The binder, a nanobody, covers a patch of strands, loops and helix on its target, a YdhG-like domain-containing protein from unclassified Candidatus Saccharibacteria. All structures and binding effects here are predictions from computer-generated interfaces, not measurements.

Target: MHPLRPKVENIDEYLKLFPSDTQEKLEQIRTLIKESAPDTTETISYAIPCYKLGKKPVIYFAGYEKHVGIYPLPHNIDEAFEKELSSYVAGKGTLKFMLDQPLPIALIKKVILHKYAEAARNT

Starting binder: QVQLQESGGGLVQAGGSLRLSCVASGRISDSTAMVWFRQAPGKERKFVAAIFNKHINYAESVKGRFTISRDNAKNTVHLQMNSLKPEDTAVYYCHSADFSSNEEYWGKGTQVTVSS

Numbering runs sequentially along each chain rather than following an antibody scheme, and residues belong to the binder unless marked as the target's. Initially, the binding loops CDR1, CDR2 and CDR3 converge on target Y46. CDR2 also covers target A47, I48 and Y64, while CDR3 reaches target Y60, Y71 and K92. Each mutant is compared with the parent sequence, the best design so far.

## Mutant 1

The I56L+F99I mutant is predicted to bind less tightly than the parent sequence. In CDR3, F99 lies against target I48, Y60, Y71 and P72. Isoleucine gains target Y46 but loses I48 and P72, suggesting a poorer fit. CDR2 position 56 only grazes the target with either side chain.

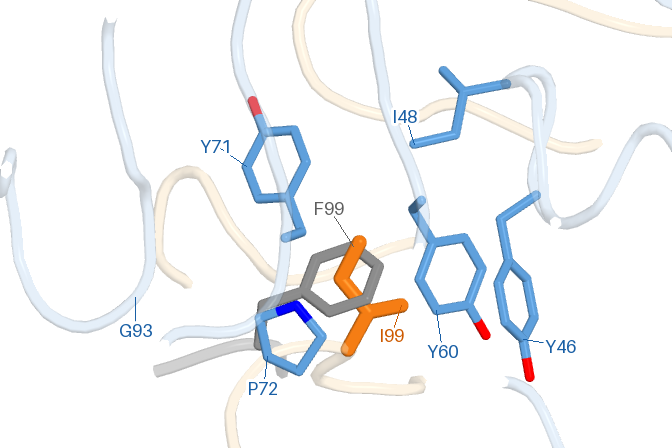
F99I beside target I48, Y60 and Y71, with the old side chain gray, the new one orange and target residues blue. Here and below, any dashes link polar atoms that lie close in one sampled model; the description keeps to bonds found in a majority of the models.

## Mutant 2

For A50L+A97N, predicted affinity falls sharply. Both alanines, in CDR2 and CDR3 respectively, touch target Y46, so larger side chains may crowd its ring. The mutant has no reliable modelled pose to confirm this.

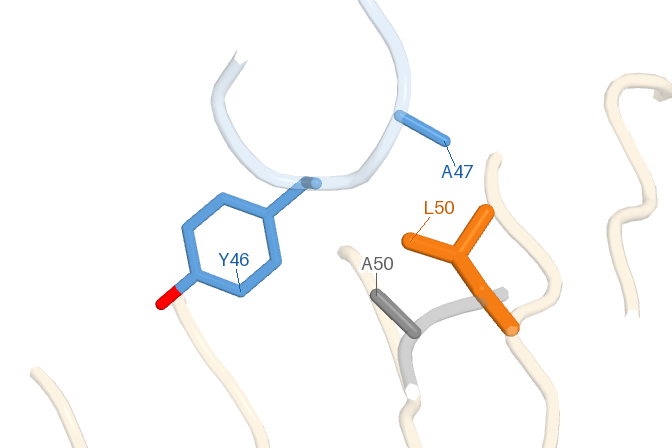
A50L with target Y46 and A47.

## Mutant 3

Computed affinity following N57Q turns out higher. In CDR2, N57 rests against target A47. Glutamine, one methylene longer, keeps that contact, reaches target I44 and hydrogen-bonds to the target A47 backbone, which probably explains the gain. N57Q enters the parent sequence.

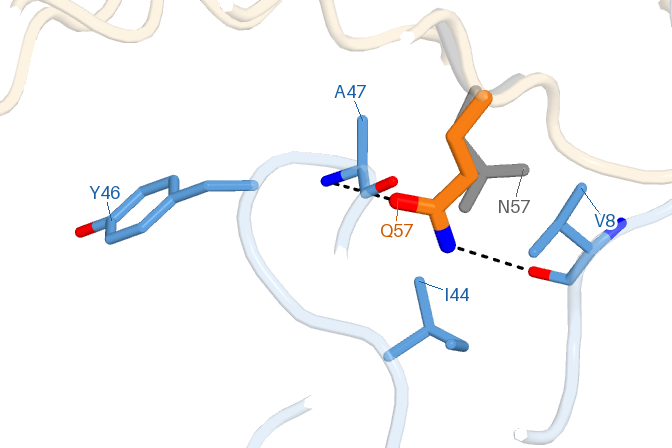
N57Q with target I44 and A47.

## Mutant 4

A50V+F52D+I56K seems to hurt predicted binding badly, leaving no dependable pose. These CDR2 mutations add bulk beside target Y46, replace the ring touching target I48 and Y71 with a charge, and add another charge at the edge. Burying aspartate is usually costly, but the effects cannot be separated.

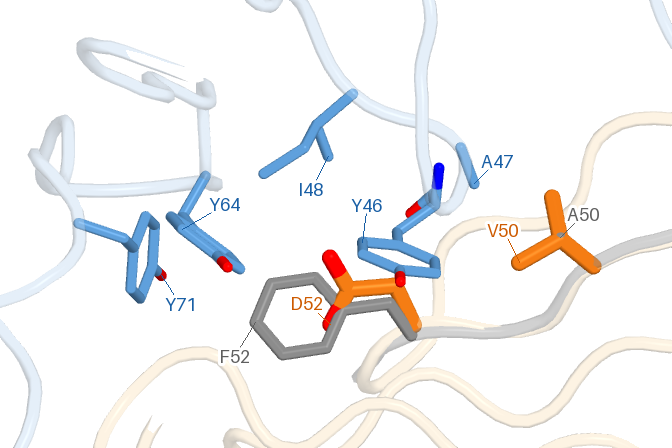
F52D and A50V, laid onto the earlier design's pose, with target Y46, I48 and Y71.

## Mutant 5

The N53T+I56V+S100T mutant is expected to bind about as well as the parent sequence. T53 in CDR2 keeps the contact with target Y64 and adds a hydrogen bond, while H55 loses one to target Y14. V56 remains peripheral, and T100 in CDR3 touches target K92 as serine does. The parent sequence stays.

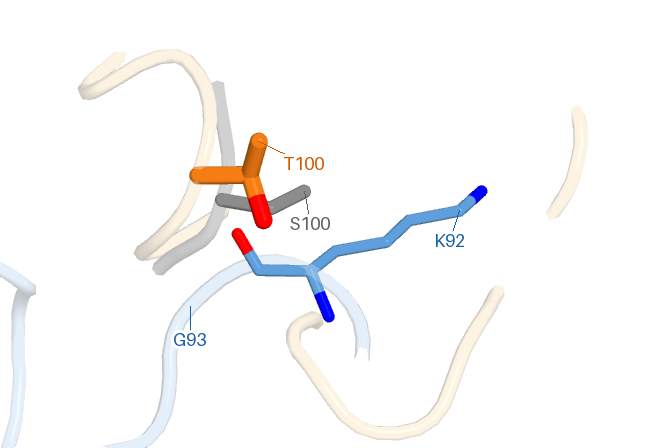
S100T with target K92 and G93.

## Mutant 6

For K54V, predicted affinity holds steady. The CDR2 lysine only brushes target E65, whereas valine leans on target Y64. Neither contact appears to matter much, and K54 is retained.

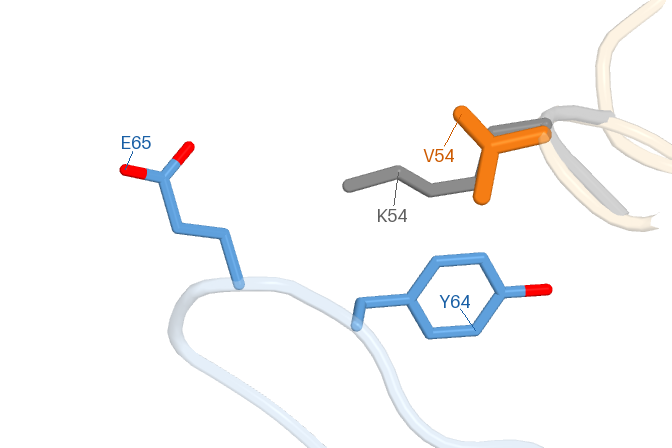
K54V with target Y64 and E65.

## Mutant 7

Modelled affinity following F99V turns out lower, this time with position 99 changed alone. Like isoleucine, valine gains target Y46 but loses I48 and P72, and H95 in CDR3 loses its hydrogen bond to target Y46. A short side chain branching beside the backbone probably underfills this site.

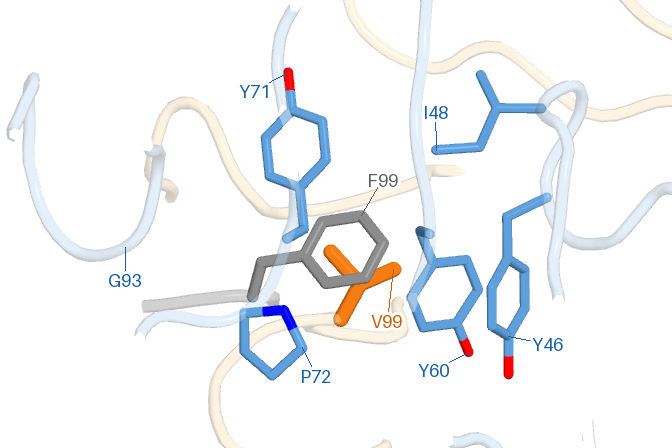
F99V with target Y46, I48, Y60, Y71 and P72.

## Mutant 8

K54F+I56T+F99V appears very harmful to predicted binding. V99 again misses target I48 and P72, F54 finds no stable partner, and T56 hardly touches the target. H55 also loses its packing against target A62 and Y64, which may deepen the loss.

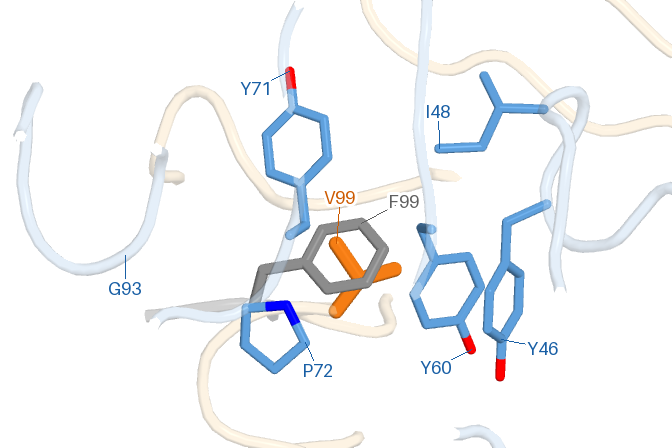
F99V with target I48, Y60, Y71 and P72.

## Mutant 9

The F52Y+S100I+E104V mutant is predicted to bind far less tightly than the parent sequence. It adds a hydroxyl to the ring against target I48 and Y71, a hydrophobic group beside target K92, and removes a CDR3 charge near target Y46. Without a credible pose, the cause remains open.

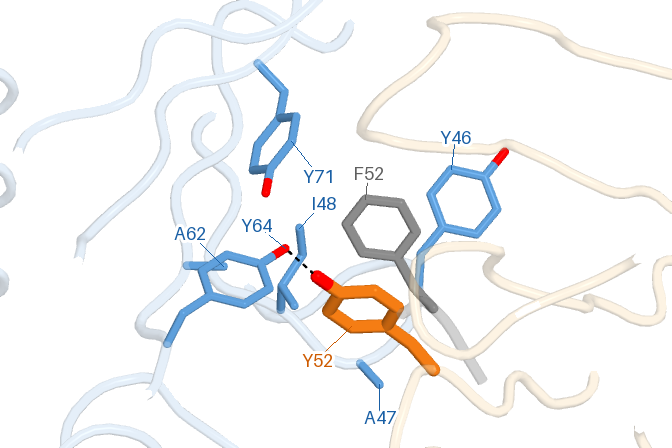
F52Y with target I48, Y64 and Y71.

## Mutant 10

For A33D+H55L+E104D, computed affinity drops steeply, and no trustworthy pose emerges. A33D places a CDR1 charge against target Y46. H55L removes a ring that hydrogen-bonds to target Y14, Y64 and the G63 backbone. Either seems a likelier cause than shortening the peripheral E104.

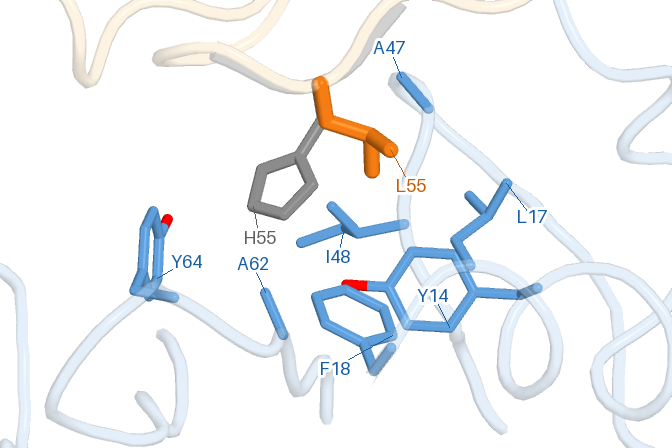
H55L, laid onto the earlier design's pose, with target Y14, A62 and Y64.

## Mutant 11

Predicted affinity following A33S+H55L turns out much lower. S33 keeps the contact with target Y46 and adds a hydrogen bond to its backbone. The pose shifts, however, and L55 settles against target V8, Y14 and L17. The new contacts apparently fail to repay the loss of histidine's hydrogen bonds and of packing at N53 and S100.

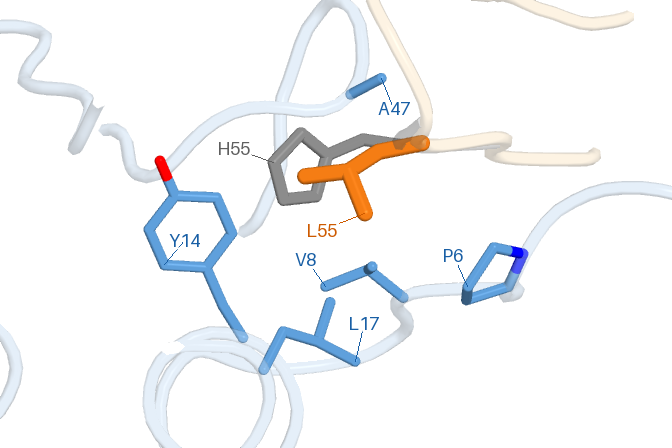
H55L, with the old binder laid onto the new pose, beside target V8, Y14 and L17.

## Mutant 12

F99Y seems to damage predicted binding severely. Tyrosine hydrogen-bonds to the backbone of target S45 and Y46 but gives up target Y71 and P72. Satisfying the added hydroxyl may pull the ring out of position, so new hydrogen bonds need not mean a better interface.

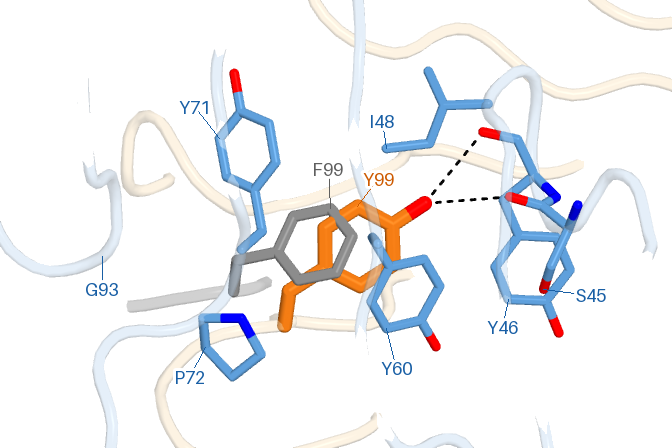
F99Y with target S45, Y46, Y71 and P72.

## Mutant 13

The N53R+H55F+Q57N mutant is expected to bind much more weakly than the parent sequence. R53 adds hydrogen bonds to target R5 and G63, while F55 trades histidine's for packing on target V8, Y14, L17 and F18. N57 reverses an earlier gain and loses packing on target A47. That reversal probably contributes, although no mutation is isolated here.

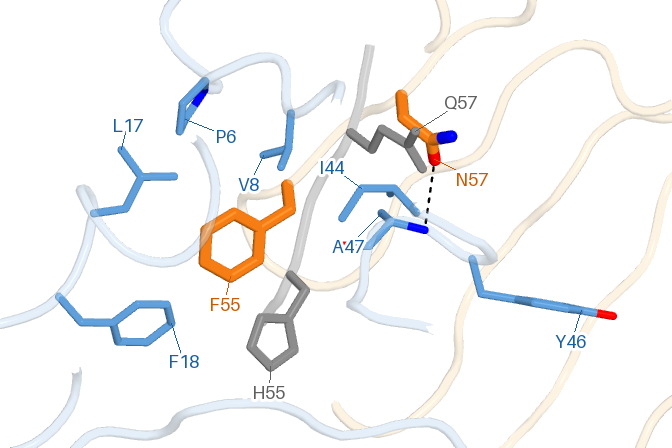
H55F and Q57N with target V8, L17, F18, I44 and A47.

## Mutant 14

For S100G+N102E, predicted affinity improves. In CDR3, N102 has no lasting contact, whereas the longer glutamate reaches target P72 and hydrogen-bonds to target H75. Glycine largely gives up target K92 but may help the loop bend. The credit cannot be divided, and both mutations join the parent sequence.

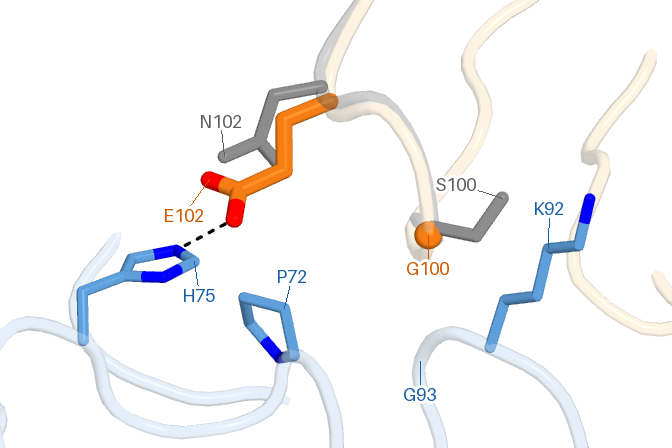
N102E and S100G with target P72, H75, K92 and G93.

## Mutant 15

Computed affinity following H55V+I56T+F99L turns out higher. The pose shifts, and V55 exchanges histidine's hydrogen bonds for packing on target V8, Y14 and L17. The formerly peripheral position 56 now pairs backbone to backbone with target P6 and V8. L99 loses target P72 but gains Y46 and, unlike isoleucine or valine, keeps I48. In CDR1, D30 and S31 pick up target Y64 and Y71, respectively.

L55 reaches the same target residues in mutant 11, and T56 does little in mutant 8, so the benefit probably depends on the combination. All three mutations are carried forward.

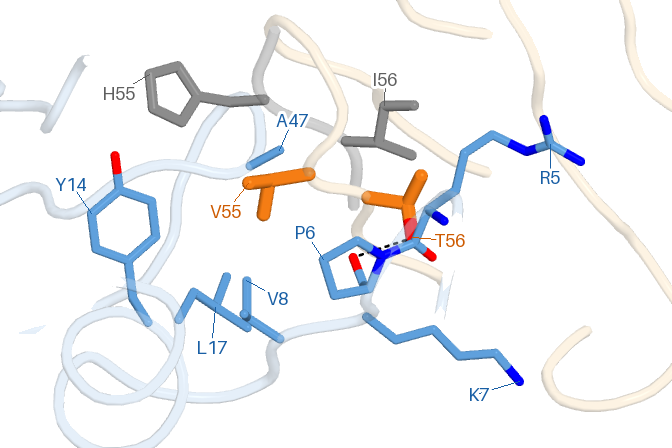
H55V and I56T with target P6, V8, Y14 and L17.

## Mutant 16

F52I+N53R+L99H appears to weaken predicted binding greatly. I52 keeps target I48 and gains A47 but loses A62 and Y64, while R53 moves onto target Y64. H99 touches the same residues as leucine, yet brings polar nitrogens into a largely hydrophobic site. That polarity or the missing ring at 52 could be responsible.

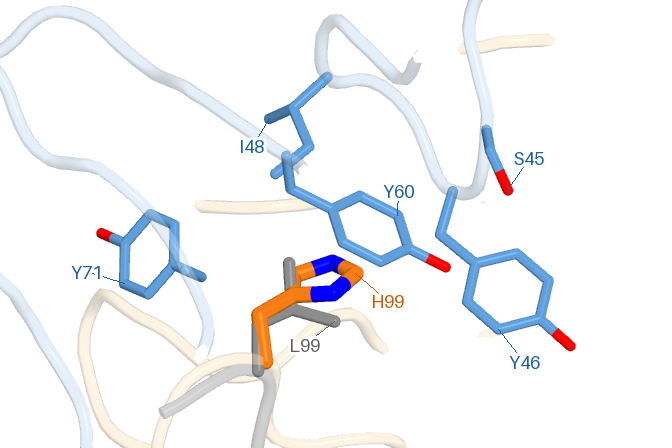
L99H with target Y46, I48, Y60 and Y71.

## Mutant 17

The I51T+G100Q mutant is predicted to bind less tightly than the parent sequence. CDR2 position 51 remains marginal. Unlike glycine, Q100 packs against target Y71 and the K92–T94 loop, hydrogen-bonding to that loop. However, D30 and S31 lose their contacts, suggesting that the added bulk displaces CDR1.

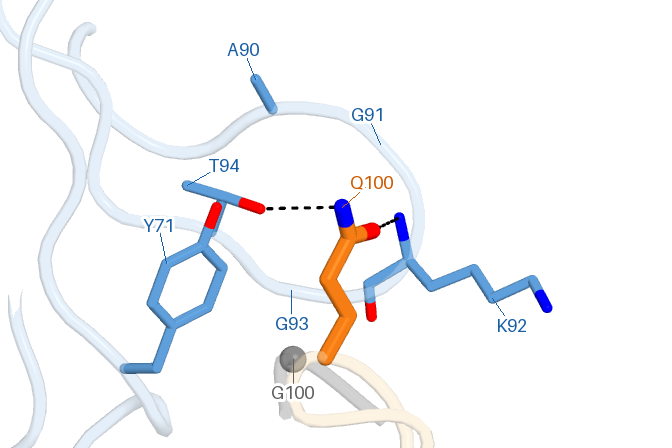
G100Q with target Y71, K92, G93 and T94.

## What the predictions favor

The best design is mutant 15, which carries H55V+I56T+N57Q+F99L+S100G+N102E. It has a confidently modelled interface and is predicted to bind far better than the starting binder.

Final binder: QVQLQESGGGLVQAGGSLRLSCVASGRISDSTAMVWFRQAPGKERKFVAAIFNKVTQYAESVKGRFTISRDNAKNTVHLQMNSLKPEDTAVYYCHSADLGSEEEYWGKGTQVTVSS

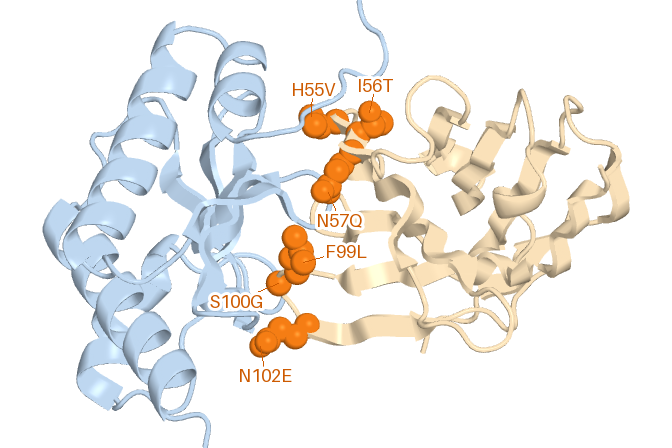
The final complex, with the target pale blue, the binder pale orange and side chains that differ from the start as orange spheres.

The predictions favor small, nonpolar residues around target Y46 (A33, V35, A50 and A97), with H95 supplying a hydrogen bond. Among target I48, Y60 and Y71, position 99 suits leucine or phenylalanine. F52 is retained against target I48, although its replacements occur only alongside other mutations.

Around this core, the favored design uses Q57 to reach the backbone of target I44 and A47, and E102, paired with G100, to reach target H75. Compact, hydrophobic V55 and backbone-bonding T56, introduced together with L99, engage the target's N-terminal loop and neighboring helix.

The predictions argue against valine, isoleucine or polar rings at 99 and, less firmly, against bulk or charge beside target Y46 and leucine or phenylalanine at 55. Extra hydrogen bonds are not favored when they cost existing packing.